# Designing a nanobody against a Tnp1/En/Spm transposase

An isoleucine in a loop, just past a helical glutamate and aspartate, gave this site its character: a hydrophobic side chain beside an acidic patch. The target was a Tnp1/En/Spm transposase from flowering plants (Mesangiospermae), possibly a single domain of it.

Target sequence: MGREVTISKLAFLQSRDKHVLQLEEQHTDMRSRIKHLESLVHKLIGHHESVNKNSKKKCNLLDFSGSGKIVAEGHWSSSDPVELVHFVPLGLNATRVWVDIPRVPNASLWMPTSELHCIEDAIGTTIAWPSDKVVML

Starting nanobody: QVQLVESGGGLVRPGGSLRLSCAASGSISGLRFMGWYRQAPGKQRELVARIFSDGRTLYADSVKGRFTISRDNAKNAVYLQMNSLKPEDTAVYYCNALIDLGGFVMYWGQGTQVTVSS

Modelled complex:
């Protein structure tokens, strides 16, 4: 149940100000509902994926050109140089990471393929990233 | 807003074939890709195949050459043709879709079981 707010000041105010307050309340409610659903989805996925490897090590992917900008959030998968990332061995000084949340969806990939050009393309799969541009959380 | 319904799973012998279907209902305006993931007991969920709105396709290393993803735009459906099936392909297969609604939203189907066994 929500709290009631005295609206005597709002009755004095312009209709525009009341509309803005209503929109802000709606946005807050929507964020809260989205956060709740994300929590439930994470719990369900975690239960069904309980046999996944034990370390979902969250990380940020920094722009490989050196700007310091975060282009994606993800989680660490491997640093083993012989493991494949889309048919190519990972190699030295590279980290295989899952792309979870795009921050800059059109940011170019470090190692693009004919199928994967930018961060958006890689959501929900792995890519190779320079190890010094993967910031563990 | 978007519902994904999978069909076509089942039991098949090694070397056999199955065709999975995923129908999307609701608005697919802003669709970026559709695809298939799978999760076997005791294993991490993995991408199997993806088809982008511009027609590009992406496959997991373990299935390339055996599986083919395709899309029928008139039916808003995506298909996974699975040939030369192996016991290690046994998993629950999930359809998904990424849609840009002013932010990216990933939609998932409920999954369909594929079992490859003698």
């Amino acid at each position: 149940m929500g709290r009631e707010v005295t609206i005597s000041k709002l009755a004095f105010l312009q209709s525009r100000d009341k509309h803005v307050l209503q929109l802000e309340e709606q946005h807050t409610d929507m964020r809260s509902r989205i956060k709740h659903l994300e929590s439930l989805v994470h719990k369900l996925i975690g239960h069904h994926e309980s046999v996944n490897k034990n370390s979902k090590k969250k990380c940020n992917l920094l722009d490989f050109s050196g700007s310091g900008k975060i282009v994606a959030e993800g989680h660490w998968s491997s640093s083993d140089p012989v493991e494949l990332v889309h048919f190519v061995p990972l190699g030295l000084n590279a980290t295989r990471v899952w792309v979870d949340i795009p921050r800059v969806p059109n940011a170019s990939l470090w190692m693009p393929t004919s199928e994967l050009h930018c961060i958006e393309d890689a959501i929900g799969t792995t890519i190779a990233w320079p190890s010094d541009k993967v910031v563990m959380l | 807003q978007v519902q994904l319904v999978e069909s076509g799973g089942g039991l098949v012998r090694p070397g056999g074939s199955l065709r999975l279907s995923c129908a999307a209902s609701g608005s697919i305006s802003g669709l970026r890709f559709m695809g298939w993931y799978r999760q076997a007991p005791g294993k991490q969920r993995e991408l199997v195949a993806r088809i982008f709105s511009d027609g590009r396709t992406l496959y997991a290393d373990s299935v390339k050459g055996r599986f083919t993803i395709s899309r029928d735009n008139a039916k808003n459906a995506v298909y996974l043709q699975m040939n030369s099936l192996k016991p290690e392909d046994t998993a629950v297969y999930y359809c998904n879709a990424l849609i840009d609604l002013g932010g990216f939203v990933m939609y998932w189907g409920q999954g369909t079981q594929v079992t490859v066994s003698s």

All structures and changes in binding described here were computed, and none was tested by experiment. Numbering runs sequentially along each chain, without an antibody scheme.

The isoleucine was the target's I123, and the acids were E120 and D121. In the starting model, the binder met them with residues from its variable loops, CDR1 to CDR3, while its framework reached target residues including F87 and G124. Every mutation was made in the binder, and each mutant was compared with the working design, the best up to that point.

## F104Y and M106F

In CDR3, F104 lay against the target's P102, P105, E120 and I123, while M106 only grazed I123. Provided F104Y and M106F were present, the binder's hold was predicted to tighten, and this mutant became the working design.

Y104 kept the old ring's contacts and added a hydrogen bond to target E120. F106 settled against target I123, while framework D61 lost contact with target H86. Tyrosine plausibly suited this spot by offering a ring to the prolines and a hydroxyl to the acid, but either mutation could have supplied the gain.

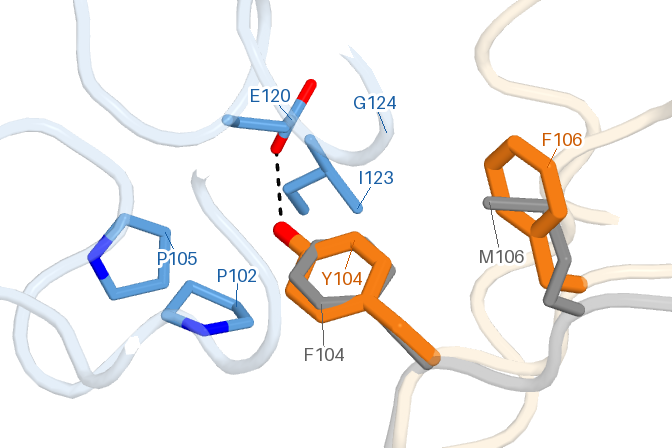
F104Y and M106F with target P102, P105, E120 and I123, showing old side chains in gray, new ones in orange and target residues in blue. Here and below, any dashes link polar atoms that lie close in one sampled model; the text follows the consensus of the predictions, so the two can differ.

## Y104F and V105I

Y104F removed the hydroxyl bonded to target E120, and V105I enlarged a CDR3 neighbor with no steady target contact. Predicted affinity fell sharply, so the working design stood.

F104 retained the ring contacts, I105 found no lasting partner, and the binder shifted. The missing hydrogen bond was a likely contributor, although V105I could also have disturbed the loop.

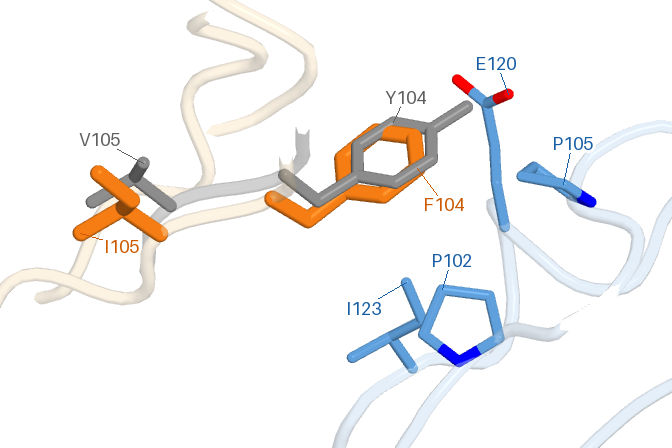
Y104F and V105I with target P102, P105, E120 and I123.

## F33R and R50S

F33 in CDR1 rested on target I123, and R50 in CDR2 hydrogen-bonded to the target backbone at D121 and I123. With F33R and R50S, computed binding went down steeply, and neither was kept.

The mutant could not be placed reliably, so its contacts were unknown. Serine was probably too short to reach the backbone, and a charged arginine would have been a poor partner for isoleucine.

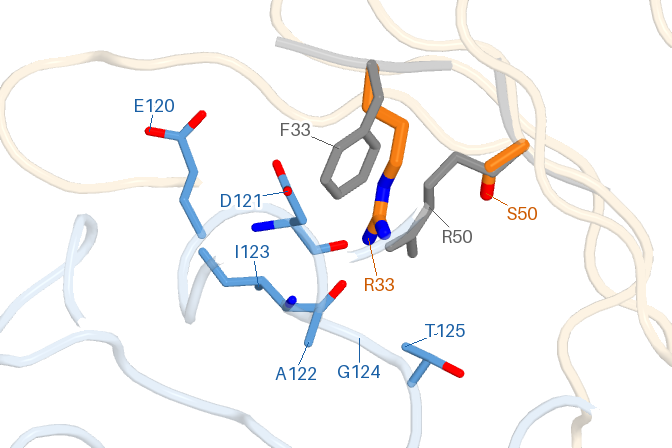
F33R and R50S with target residues E120 through T125.

## R32L and F33Y

In CDR1, R32 formed a salt bridge with target E120, and F33 touched target I123. The R32L/F33Y mutant showed greatly reduced binding in the prediction and was set aside.

No dependable arrangement emerged. Leucine cannot form a salt bridge, and tyrosine may have pushed a hydroxyl into nonpolar surroundings, but the two effects could not be separated.

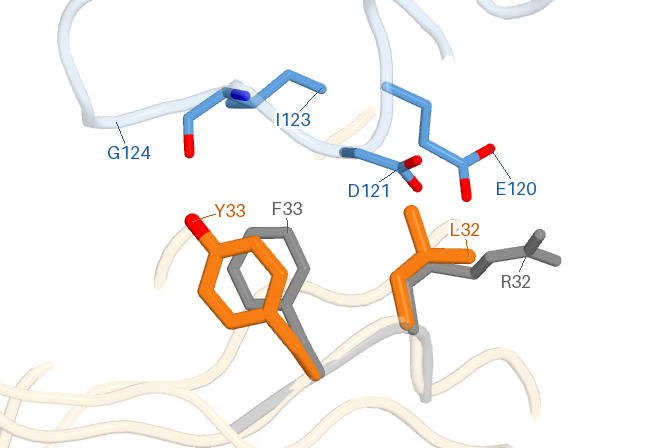
R32L and F33Y with target E120, D121, I123 and G124.

## F52R and Y104L

F52 in CDR2 leaned on target D121, while Y104 spanned the target's P102, P105, E120 and I123. Carrying F52R and Y104L, the binder formed a modeled interaction far weaker than that of the working design, which was retained.

Its position on the target was uncertain. Arginine near an aspartate might seem attractive, but losing the aromatic surfaces and the tyrosine hydroxyl may have outweighed any charge attraction.

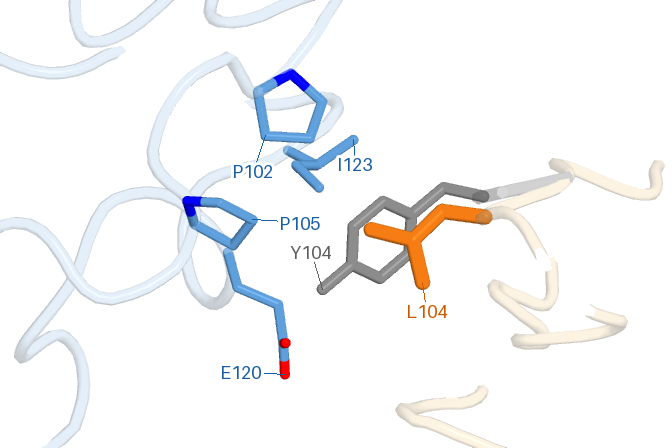
Y104L with target P102, P105, E120 and I123.

## R50H and R56K

R50 bonded to the target backbone at D121 and I123. Its CDR2 neighbor R56 formed a salt bridge with target D121, lay along E115 and H117, and hydrogen-bonded to the E115 backbone. Once R50H and R56K were present, the hold was expected to loosen greatly, and both were dropped.

The model gave no trustworthy contacts. Histidine is shorter than arginine, and lysine keeps the charge without the flat guanidinium group, so reach and hydrogen-bond geometry may have mattered.

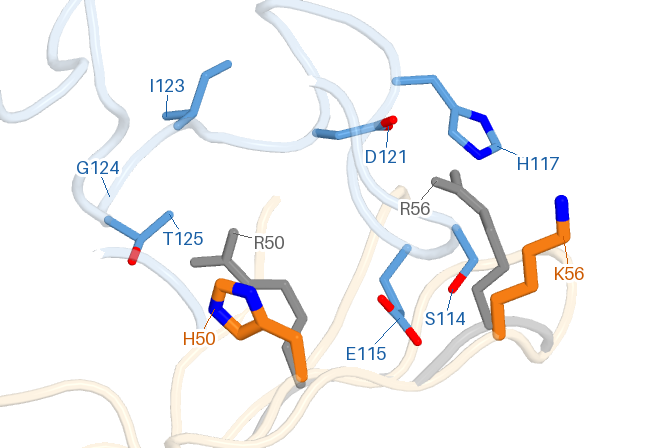
R50H and R56K with target E115, H117, D121 and I123.

## F33Y and L58E

F33 met target I123, and L58 in CDR2 nestled against target H86 and L116. For F33Y with L58E, the affinity estimate dropped a long way, leaving the working design unchanged.

The binding geometry was unresolved. Glutamate would have brought a charge beside the target's nonpolar L116 and acidic E115. However, F33Y had now appeared in two weakened mutants and was also a suspect.

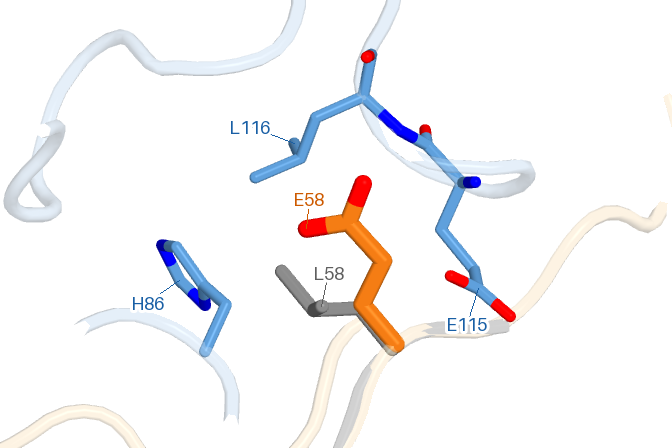
L58E with target H86, E115 and L116.

## R56L and F106M

R56 engaged the target's E115, H117 and D121, and F106 covered target I123. With R56L and F106M, predicted binding went down heavily, and the pair was discarded.

No reliable complex was obtained. Leucine could supply neither the salt bridge nor the backbone hydrogen bond of R56, a plausible cause of the loss. The effect of restoring methionine was not isolated.

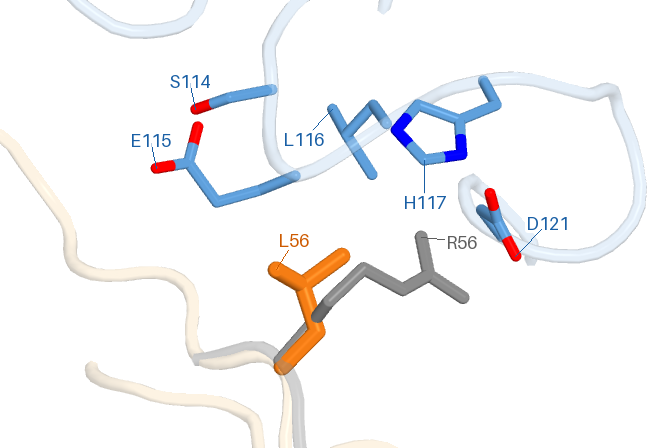
R56L with target E115, L116, H117 and D121.

## F52K and R56S

F52 and R56 converged on target D121 from CDR2, with R56 also reaching target E115 and H117. The F52K/R56S mutant showed much poorer computed binding and was not carried forward.

Its contacts could not be assigned. A positive charge at position 52 apparently did not make up for removing both the ring and the arginine.

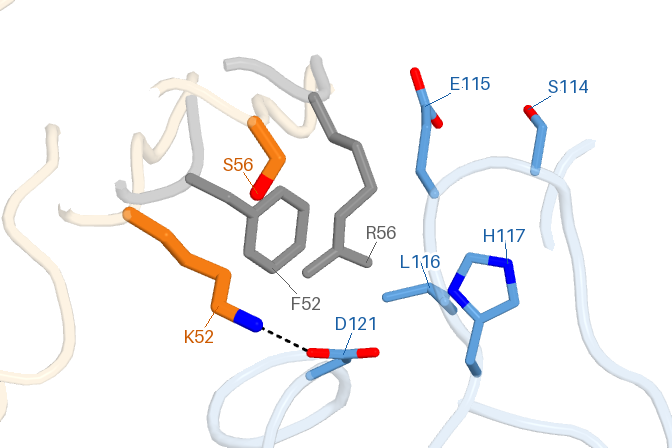
F52K and R56S with target E115, L116, H117 and D121.

## L98F and F106M

L98 and F106, both in CDR3, sat against target I123. Carrying L98F and F106M, the binder was predicted to interact far more weakly than the working design, which stayed in place.

The model left the binder's orientation in doubt. A bulky ring at position 98 may have crowded the space around the target isoleucine, though the paired change prevented a firm assignment.

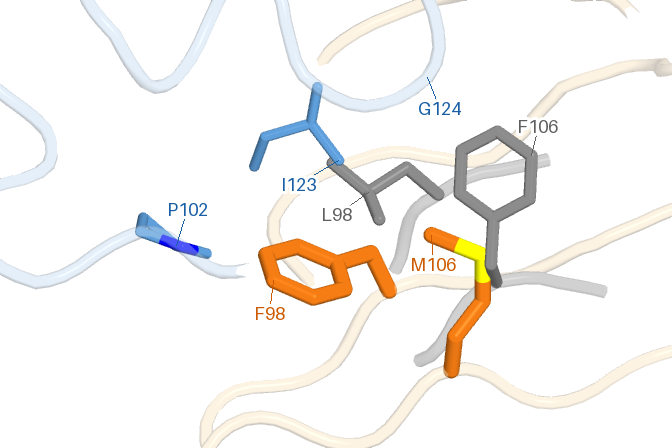
L98F and F106M with target P102, I123 and G124.

## F33S and F52G

The rings of F33 and F52 contacted target I123 and D121, respectively. With F33S and F52G present, the modeled hold loosened drastically, and neither mutation was adopted.

There was no credible placement to inspect. Such small replacements probably left gaps where the rings had been, and glycine may also have made CDR2 more flexible.

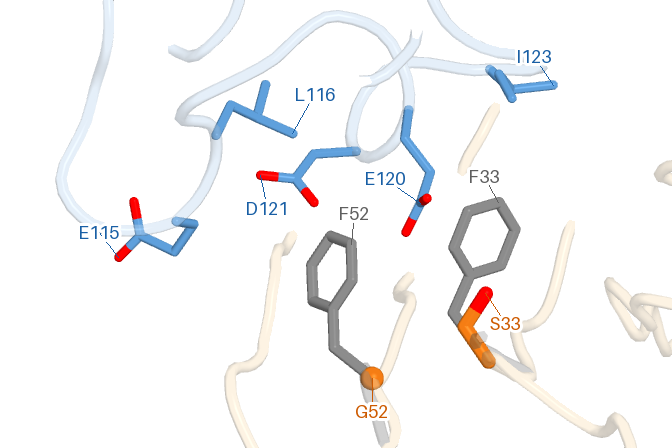
F33S and F52G with target E120, D121 and I123.

## L101R and G103D

Neither L101 nor G103 in CDR3 touched the target consistently. L101R and G103D put opposite charges at these positions. Predicted affinity rose, and both mutations joined the working design.

The binder shifted, yet R101 and D103 also lacked steady target partners, so the contacts did not explain the gain. A change in the loop's preferred shape was one possibility.

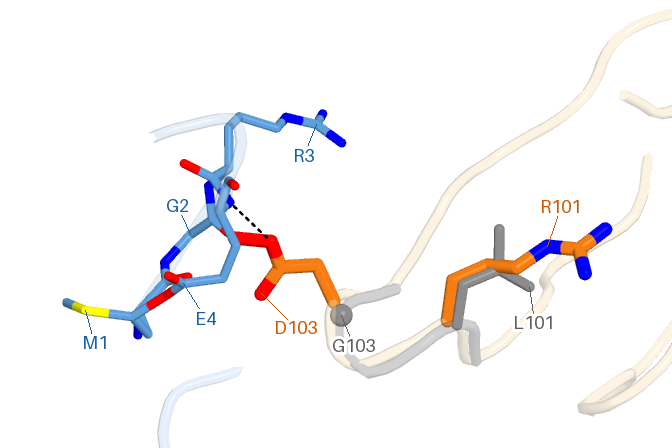
L101R and G103D with target M1, G2, R3 and E4.

## F52L and L58V

In CDR2, F52 bordered target D121, and L58 bordered target H86 and L116. With F52L and L58V, estimated binding went down severely, so both original residues stayed.

The mutant had no well-defined position on the target. Both replacements were hydrophobic but smaller, suggesting that size and shape mattered at one or both sites.

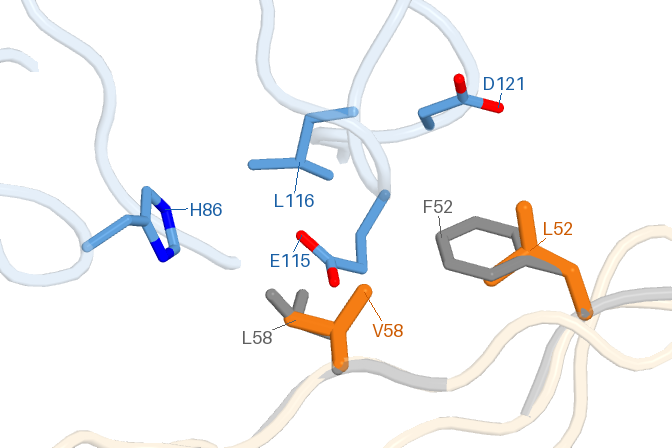
F52L and L58V with target H86, E115, L116 and D121.

## D103L and V105A

D103 and V105 flanked Y104 in CDR3 without steady target contacts of their own. The D103L/V105A mutant showed greatly reduced predicted binding and was rejected.

L103 and A105 likewise made no lasting contact, but the binder moved. Its framework L47 parted from target T125, and its L58 from target L116. The mutations may therefore have acted indirectly, through the shape of CDR3.

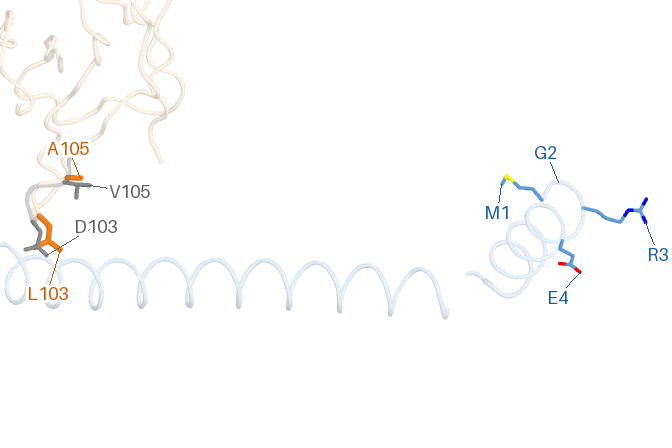
D103L and V105A with target M1, G2, R3 and E4.

## D100V and F106M

In CDR3, D100 had no regular target partner, while F106 pressed against target I123. Carrying D100V and F106M, the binder formed a stronger predicted interaction than the working design did, and replaced it.

V100 made no steady contact, M106 only brushed target I123, and the binder shifted, with its L47 leaving target T125. These contacts did not account for the gain. Removing a negative charge near an acidic site may have helped, and phenylalanine at position 106 appeared dispensable in this background.

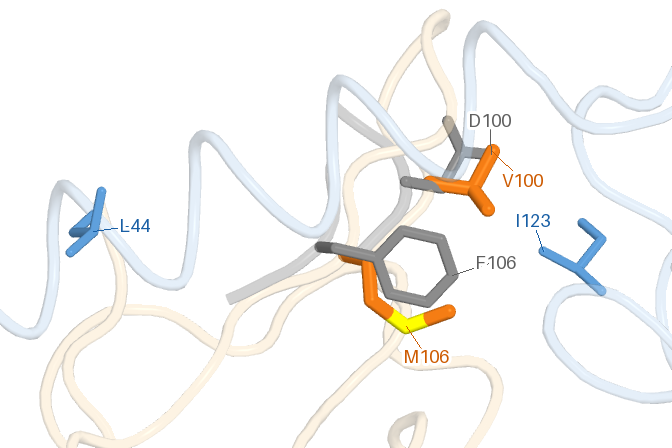
D100V and F106M with target L44 and I123.

## F52Y and Y104K

F52 adjoined target D121, while Y104 lay over the target's P102, P105 and I123 and bonded to E120. Provided F52Y and Y104K were present, the hold was predicted to loosen greatly, so the working design was kept.

The new contacts could not be determined. Lysine could in principle have paired with target E120, but it lacked a ring for the prolines. The added hydroxyl at position 52 may also have fitted poorly.

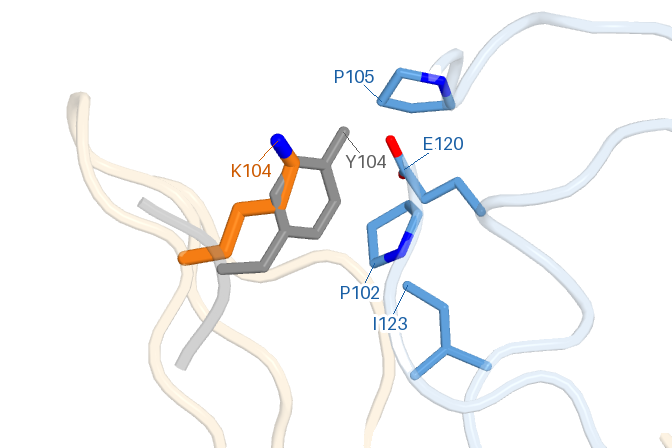
Y104K with target P102, P105, E120 and I123.

## L98K and Y104R

By now L98 only skimmed target E120 and I123, while Y104 retained its contacts with those residues and the prolines. For L98K with Y104R, computed affinity fell steeply, and neither was retained.

No convincing binding mode appeared. Positive charge near target E120 seemed a poor exchange for the leucine and tyrosine, perhaps because much of the neighboring surface was nonpolar.

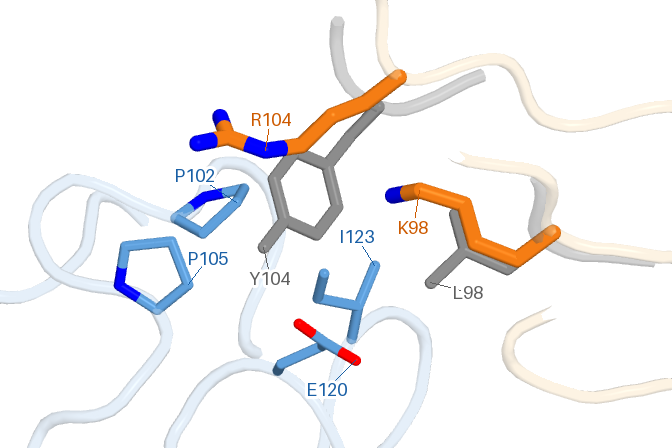
L98K and Y104R with target P102, P105, E120 and I123.

## The final design: D100V, L101R, G103D and F104Y

The best design overall was the one produced by D100V and F106M. It differed from the start by D100V, L101R, G103D and F104Y, with position 106 back at methionine. Its predicted binding was far better than that of the starting nanobody, and its interface was modeled with confidence.

Final sequence: QVQLVESGGGLVRPGGSLRLSCAASGSISGLRFMGWYRQAPGKQRELVARIFSDGRTLYADSVKGRFTISRDNAKNAVYLQMNSLKPEDTAVYYCNALIVRGDYVMYWGQGTQVTVSS

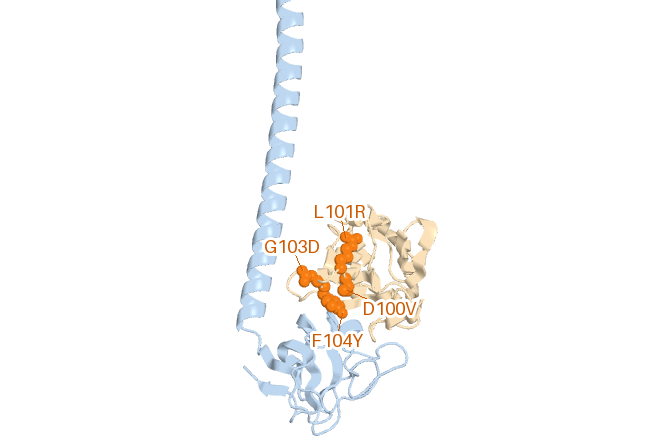
The whole final complex, with the target in pale blue, the binder in pale orange and side chains that differ from the start as orange spheres.

## What this target wants from a binder

The predictions favored arginines facing the acidic patch and nearby backbone: R32 for target E120, R56 for target D121 and E115, and R50 for the target backbone at D121 and I123. They favored tyrosine at binder position 104, with its ring against the target's P102, P105 and I123 and a hydrogen bond to E120.

Hydrophobic side chains were preferred alongside these, with F52 against target D121 and L58 against target H86, E115 and L116. The binder's F33 and L98 were also best left alone, though neither was a main contact in the final model. Its framework Y37 bonded to the backbone of target G124, and its D61 and K64 met target F87, but these positions were never varied.

Because mutations came in pairs, each single-position preference remained an inference. The predictions disfavored mutants that replaced the interface arginines, shrank or charged the hydrophobic residues at positions 33, 52 and 58, or gave up Y104. They favored keeping those residues and tuning CDR3 around them, including positions such as 100, 101 and 103 that had no steady contact with the target.